# Reading a nanobody interface on 3-hydroxyacyl-CoA dehydrogenase

Our target, a 3-hydroxyacyl-CoA dehydrogenase sequence from Microbacteriaceae: MISFPAVVDILDTDQPFTEAQSILESLTLCVLEVLAGVRDLDQVARWVSEDVYHHLMQRVVLSARARQVKGERLIRPTFTIGRTVHSEPVPGVIEGVVIVHGKARTRAVALRLERLETRWRASAINVL

Our starting binder, a nanobody: EVQLVESGGGLVQAGGSLRLSCAASGSISSSYGVGWYRQAPGKQRVVVASIHRRDSTYYSNSVKGRFTISRDNAKNTVYLQMNSLKPEDTAVYYCWLLSRSYRAYWGQGTQVTVSS

The two are predicted to dock like this:
């Protein structure tokens, strides 16, 4: 059984499909780690669209600058998944929101996943 | 450490064009990417455009179709061609670079003023 937050193992498996909730939650944790500066952005690159990749890169810049201005070090965050809701508005598309509790605050992450052959790819990710 | 120096800003009439340049003291091809933010008076910095080290590009919706980001890796320079400028484009434009060690670098900014 693949445990959270082992999203890299899930995203790199050649298994045809995994559950939508598991994919949403695992990708969310990876993205938050990327934004925190503790996960390589290229580790999620194959699981996101080009537009999402650039959105994430720009959010990494904003987060890195905020840390630099405040003099904060890179710290691996601790996250707890609160609630995940999702729907299939059309076949091959999943829209979901993952609630994530961090030490200082709770965040909502909205994702749109689109099905490719044997895997899902995020076409939109918004960290709210 | 990387230093970034922007140039090419100025005053232009609406509908006009400007080309911004950003010279980097370090390799831009080995970074995650480079790009531009802008900050209008009284507002927060917002994304304009970025280019990944493998040349894929991104534009915010407000500039898509009017602005073009490009780079010259041999000169370590990033460009922003700005066409069909609008008064809403008035801002200080900042070049940025994200290193592989997750350090963000910003230039001093260059003022772009678009008069109606």
């Amino acid at each position: 059984m693949i445990s959270f937050p082992a999203v890299v193992d899930i995203l790199d498996t050649d298994q045809p499909f995994t559950e939508a909730q598991s994919i949403l939650e695992s990708l969310t944790l990876c993205v938050l780690e990327v934004l925190a500066g503790v996960r390589d952005l290229d580790q999620v690159a194959r699981w996101v669209s080009e537009d999402v990749y650039h959105h994430l890169m720009q959010r990494v810049v904003l987060s890195a600058r905020a840390r630099q201005v405040k003099g904060e070090r890179l710290i691996r965050p601790t996250f707890t998944i609160g609630r995940t809701v999702h729907s299939e508005p059309v076949p091959g598309v999943i829209e979901g929101v993952v609630i994530v509790h961090g030490k200082a605050r709770t965040r909502a992450v909205a994702l749109r996943l689109e099905r490719l052959e044997t895997r899902w790819r995020a076409s939109a990710i918004n960290v709210l | 450490e990387v230093q970034l120096v922007e140039s090419g800003g100025g005053l232009v009439q609406a509908g006009g064009s400007l080309r911004l340049s950003c010279a980097a003291s370090g390799s831009i091809s080995s970074s995650y990417g480079v790009g531009w933010y802008r900050q209008a008076p009284g507002k927060q910095r917002v994304v304009v455009a970025s280019i990944h080290r493998r040349d894929s590009t991104y534009y915010s919706n407000s500039v898509k179709g009017r602005f073009t980001i490009s780079r010259d890796n041999a000169k370590n320079t990033v460009y922003l061609q700005m066409n069909s400028l609008k008064p809403e484009d008035t801002a200080v434009y900042y070049c940025w670079l994200l290193s592989r060690s997750y350090r963000a670098y910003w230039g001093q900014g260059t003022q772009v003023t678009v008069s109606s």

The site includes a target loop carrying G37, R39 and D40, the adjoining helical L41 and D42, and a helical stretch from E50 to V69. Numbering runs sequentially along each chain, without an antibody scheme. Every structure and outcome here is a computed prediction, not a laboratory finding.

Each candidate is built from, and compared with, the current lead, initially the starting binder.

## 1. Y32N

Binder Y32, in CDR1, hydrogen-bonds to target D40 and packs against D40, L41 and D42. In which direction does Y32N push predicted binding?

Result: Downward.

The candidate has no reliable pose to inspect. Asparagine may be too short to replace the ring's packing. We keep the starting binder.

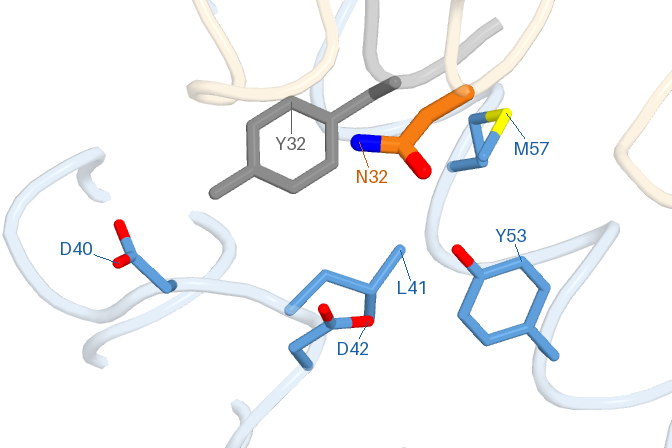
Y32N near target D40, L41 and D42, with the old side chain gray, the new one orange and target residues blue. Here and below, any dashes link polar atoms that lie close in one sampled model; a bond that most other predictions lack is treated as absent in the text.

## 2. Y102N

Binder Y102, in CDR3, rests on target G37 and R39 and hydrogen-bonds to the backbone of R39, D40 and L41. Would Y102N disrupt binding?

Result: No, it is predicted to enhance binding.

N102 retains the bond to target R39's backbone. Elsewhere some contacts go, while binder R45, L98 and W106 gain packing on target L62, M57 and A64, respectively. Perhaps the smaller side chain lets the nanobody settle better against the helix. This becomes the current lead.

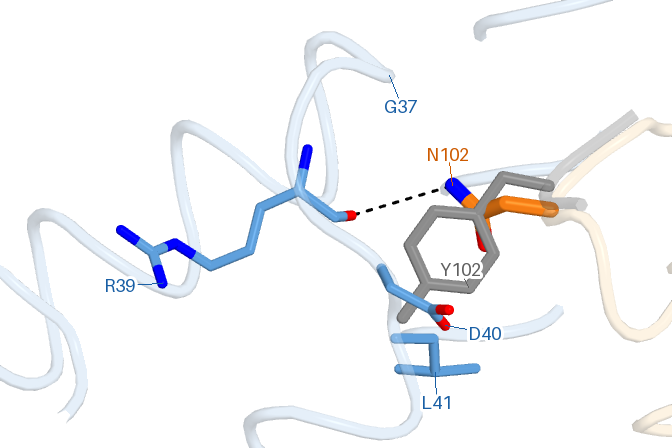
Y102N beside target G37, R39, D40 and L41, with the old binder laid onto the new pose.

## 3. H52V and W96Y

Binder H52, in CDR2, packs on target Y53, while W96, in CDR3, covers target M57, Q58 and V61. Would H52V with W96Y make the binder better?

Result: Probably not; the prediction is worse.

V52 reaches target Y53, H54 and M57, but Y96 loses Q58. The smaller ring may cover the helix less well, though we cannot separate the mutations' effects. Neither is kept.

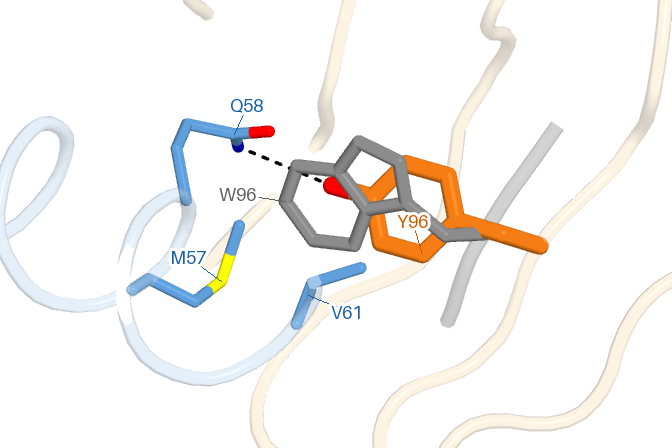
W96Y beside target M57, Q58 and V61.

## 4. S50Y

Binder S50, in CDR2, hydrogen-bonds to target H54 and Q58 and packs against Q58. Is predicted binding preserved, improved or reduced following S50Y?

Result: Greatly reduced.

No dependable pose emerges. Tyrosine also has a hydroxyl, but carries it on a bulky ring that probably cannot fit this close to the helix. The current lead stands.

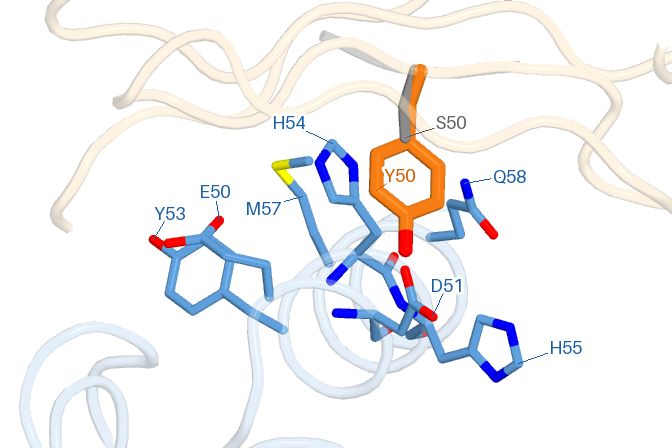
S50Y near target H54, M57 and Q58, with the variant laid onto the earlier design's pose.

## 5. Y32Q

In the current lead, binder Y32 hydrogen-bonds to target D40 and packs on D40 and D42. Should we expect Y32Q to leave binding intact, or change it?

Result: Expect a change for the worse.

Q32 keeps the bond to target D40 and adds one to L41's backbone, but the packing disappears. In this setting, hydrogen bonds seem a poor substitute for the ring. Tyrosine stays.

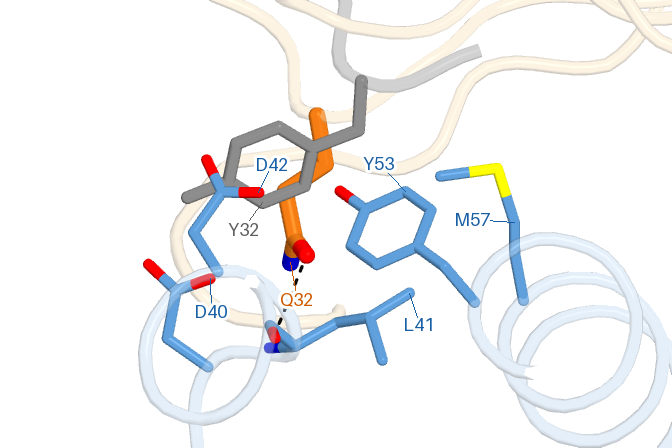
Y32Q beside target D40, L41 and D42.

## 6. S56Y

Binder S56, in CDR2, hydrogen-bonds to target E50 and H54, and its backbone also bonds to H54. Is S56Y deleterious to binding?

Result: Yes, it is predicted to be deleterious.

Y56 lies against target E50 with none of those bonds. This polar patch appears to suit a short hydroxyl better than a ring. We keep serine.

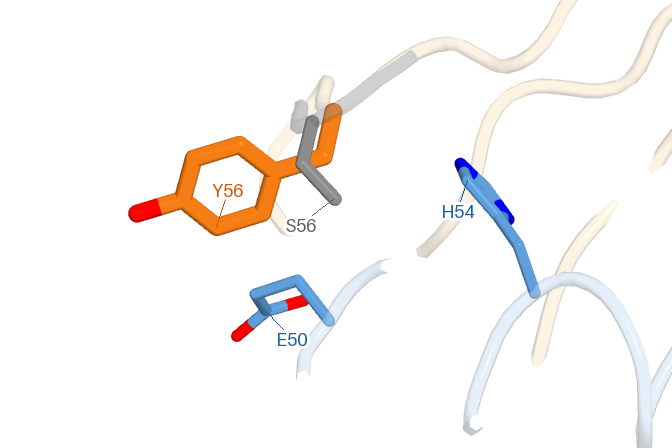
S56Y beside target E50 and H54.

## 7. S50A

We return to binder S50 and its hydrogen bonds to target H54 and Q58. In which direction does S50A push predicted binding?

Result: Sharply downward.

A50 makes no persistent contact, and binder R53 loses its salt bridge to target D42. Alanine removes only the hydroxyl, so smallness is apparently not enough. Together with S50Y, this suggests the position needs a hydrogen-bonding group at short reach. S50 stays.

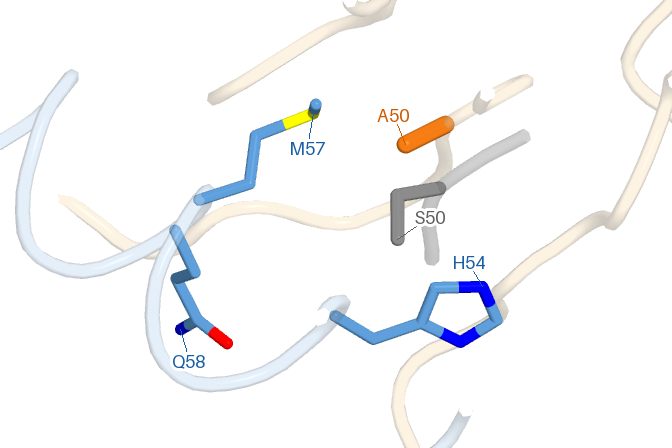
S50A beside target H54, M57 and Q58.

## 8. A104E

Binder A104, in CDR3, packs on target V61. Would A104E disrupt binding?

Result: Yes, the model predicts weaker binding.

E104 still touches target V61 and forms a salt bridge with R65. However, the pose shifts, and binder Y37 and R45 lose their packing on target L62. The new charge pair may not repay that rearrangement. We retain alanine.

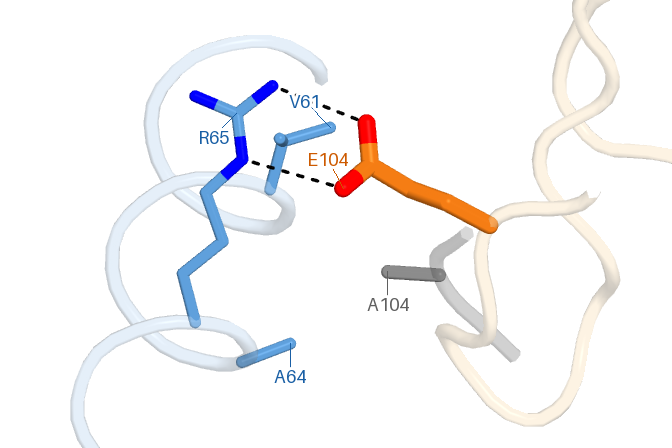
A104E beside target V61, A64 and R65.

## 9. G33S

Binder G33, in CDR1, only grazes target M57. Would G33S make the binder better?

Result: Probably not; it looks worse in the model.

S33 packs on target M57, but neighbouring binder Y32 loses its hold on target D40 and D42. Even a small side chain may displace the loop. Glycine remains.

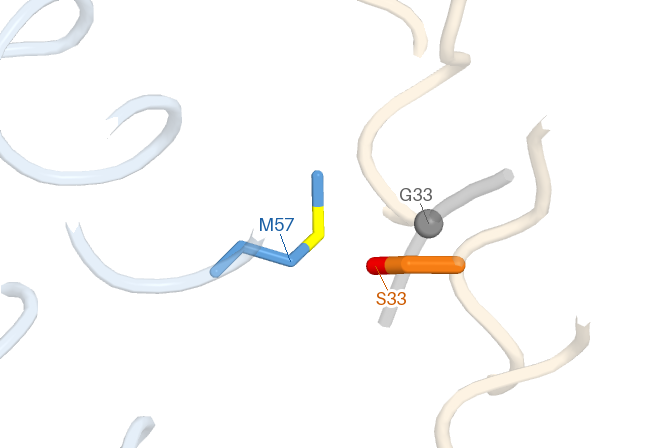
G33S beside target M57.

## 10. L98W

Binder L98, in CDR3, sits against target M57 and V60. Is predicted binding preserved, improved or reduced following L98W?

Result: Reduced, by a large margin.

The model cannot place the candidate with confidence. Both residues are hydrophobic, so the likely problem is shape: a rigid indole needs more room than leucine. We keep L98.

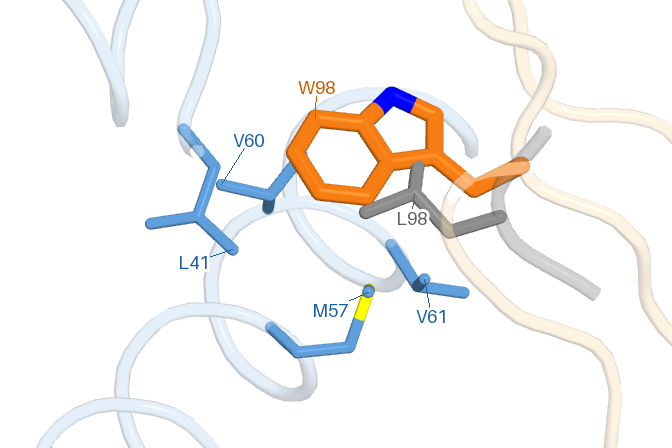
L98W near target L41, M57, V60 and V61.

## 11. Y58W

Binder Y58, in CDR2, packs on target H54, H55 and Q58 and hydrogen-bonds to H55. Should we expect Y58W to leave binding intact, or change it?

Result: Expect a change for the better.

W58 gives up target H55 but stays on H54 and Q58. Binder Y32 gains packing on target L41, and binder V47 on target L62. The broader ring may seat better on the helix, though the contacts alone do not settle why. This becomes the current lead.

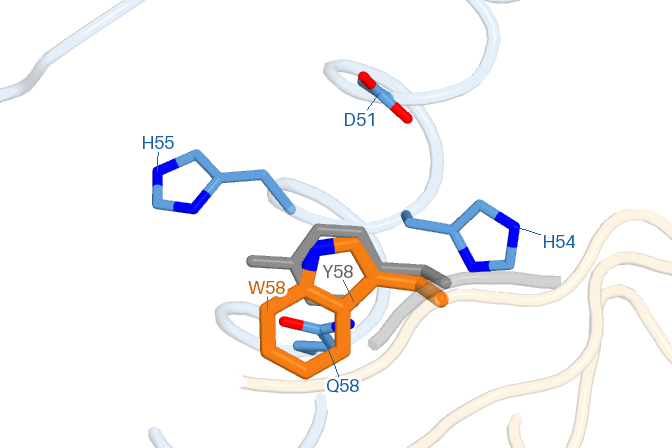
Y58W beside target H54, H55 and Q58.

## 12. G33T and S56D

Binder G33 brushes target M57, while binder S56 hydrogen-bonds to target H54 through side chain and backbone. Is G33T with S56D deleterious to binding?

Result: Yes, severely so in the prediction.

There is no trustworthy pose. Threonine may crowd target M57, and aspartate may be repelled by target E50 and D51. Either or both could be responsible, and neither is kept.

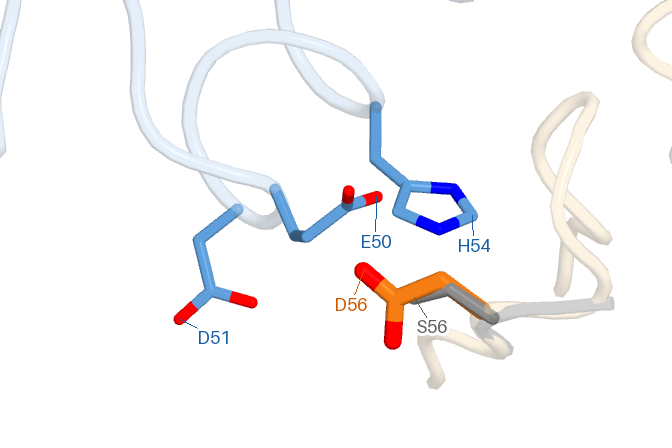
S56D near target E50, D51 and H54, with the variant laid onto the earlier design's pose.

## 13. G33L

Consider binder G33 alone, again just skimming target M57. In which direction does G33L push predicted binding?

Result: Steeply downward.

The candidate finds no convincing pose. Leucine would suit methionine chemically, but every side chain tried here has accompanied a decline. That suggests either very little room or a backbone shape that needs glycine. The current lead is unchanged.

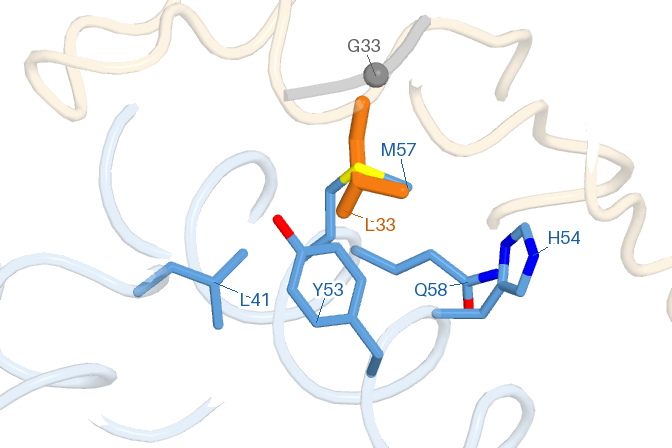
G33L near target Y53, H54 and M57, with the variant laid onto the earlier design's pose.

## 14. H52S and S101D

Binder H52 packs on target Y53, while binder S101, in CDR3, has no lasting target contact. Would H52S with S101D disrupt binding?

Result: No, the pair is predicted to enhance binding.

S52 hydrogen-bonds to target E50 and packs on Y53 and H54, whereas D101 scarcely meets target D40. Binder S56 regains a bond to target E50, and binder Y32's backbone bonds to target Y53. A small hydroxyl plausibly suits this polar patch, but neither mutation is tested alone. Both enter the current lead.

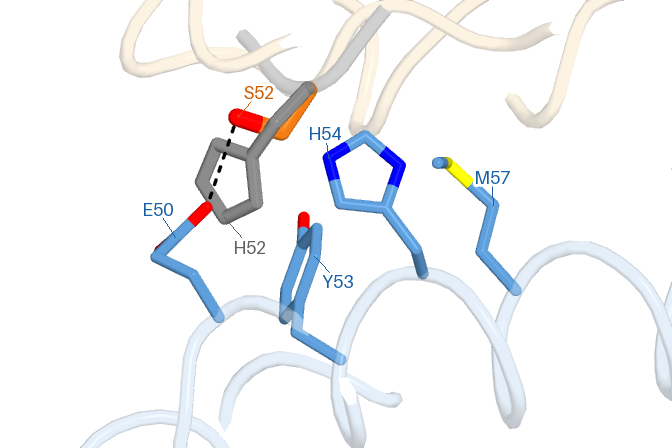
H52S beside target E50, Y53, H54 and M57.

## 15. Y32D and R53H

Binder Y32 now packs on target L41 and D42, with a backbone bond to target Y53. Binder R53, in CDR2, forms a salt bridge with target D42. Would Y32D with R53H make the binder better?

Result: Probably not; predicted binding looks about the same.

D32 keeps the L41 packing and backbone bond but brings negative charge near target D42. Binder H53 packs on and hydrogen-bonds to target Y53, while binder R100 takes over the salt bridge to D42. These exchanges may cancel, so the ring at position 32 is not indispensable in every setting. The current lead stays.

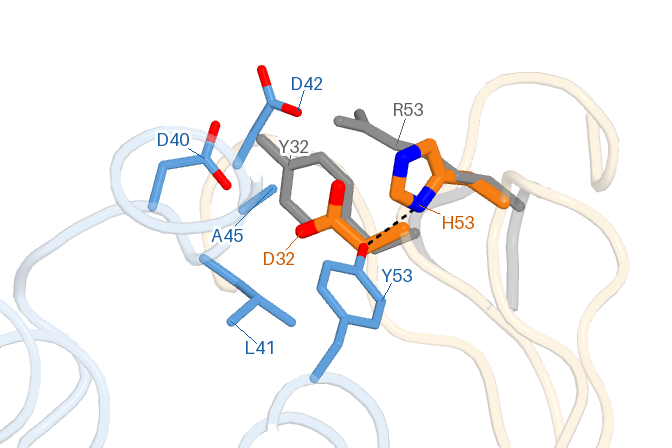
Y32D and R53H near target L41, D42 and Y53.

## 16. Y32E and N102Y

Binder Y32 has the same contacts with target L41, D42 and Y53. Binder N102 packs on target D40 and hydrogen-bonds to the backbone of R39 and L41. Is predicted binding preserved, improved or reduced following Y32E with N102Y?

Result: Heavily reduced.

E32 hydrogen-bonds to target Y53 but loses the packing and sits near the like-charged D42. Y102 packs on target D40 and L41 and bonds to the backbone of L41 and D42. Uncompensated repulsion and the reversal of an earlier gain may both contribute, in unknown shares. We keep neither mutation.

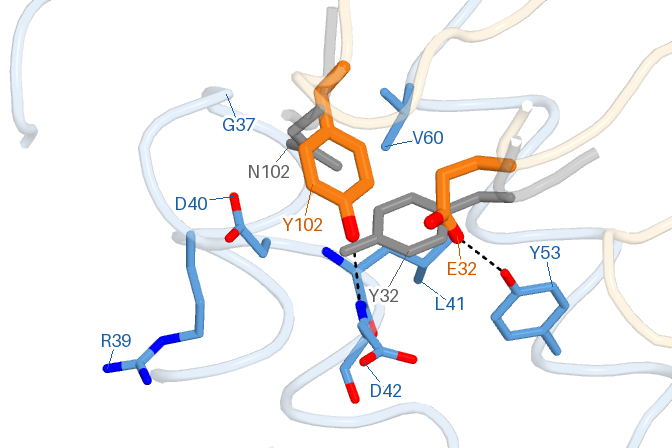
N102Y and Y32E near target R39, D40, L41, D42 and Y53.

## 17. S31A

Binder S31, in CDR1, makes no consistent target contact. Should we expect S31A to leave binding intact, or change it?

Result: Expect it to change for the worse.

A31 makes no consistent contact either, yet binder S52 loses its bond to target E50, and binder N102 its bond to target L41's backbone. Direct contacts do not explain this; the serine may help shape its loop. It stays.

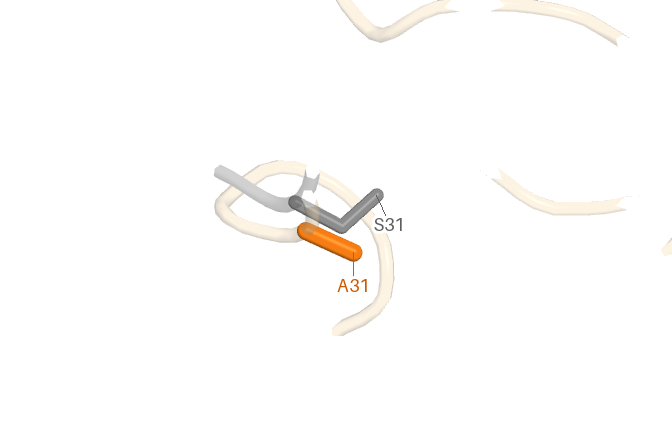
S31A, with no target residue close enough to be drawn.

## What this target wants

The best design is candidate 14, carrying H52S, Y58W, S101D and Y102N. It is predicted to bind far better than the starting nanobody, with a confidently modelled interface.

Its sequence: EVQLVESGGGLVQAGGSLRLSCAASGSISSSYGVGWYRQAPGKQRVVVASISRRDSTWYSNSVKGRFTISRDNAKNTVYLQMNSLKPEDTAVYYCWLLSRDNRAYWGQGTQVTVSS

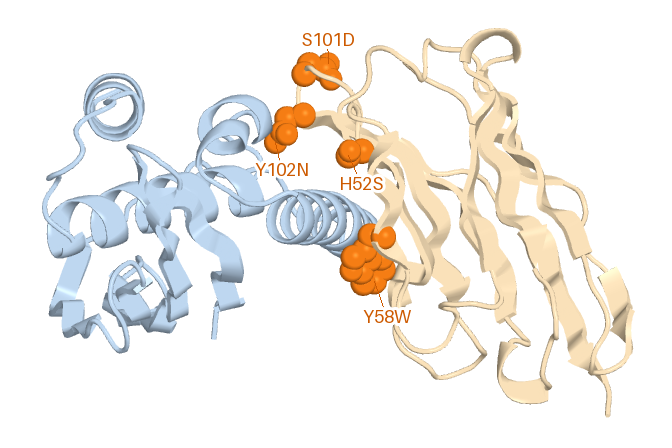
The whole final complex, with the target pale blue, the binder pale orange and side chains that differ from the start as orange spheres.

Against the polar patch of target E50, H54 and Q58, the predictions favor serines at binder positions 50, 52 and 56, with a broad W58 alongside. The evidence is strongest at position 50; S52 succeeds only as part of a pair.

Along target M57, V60 and V61, they favor fitted hydrophobic packing from binder W96, L98 and A104, with glycine at position 33. Binder framework residues Y37, R45, V47 and W106 extend the interface over target Q58, L62, A64, R65 and Q68, although no candidate tests them.

Around target R39 to D42, they favor a compact binder N102 that bonds to the backbone, Y32 for packing, and a positive partner for target D42, supplied here by binder R53.

The predictions argue against adding a side chain at binder position 33, placing large rings at 50, 56 or 98, and removing the hydroxyl at 50 or 31. They also warn against counting on a new salt bridge or packing contact, as at 104 and 33, when it unsettles the rest of the interface.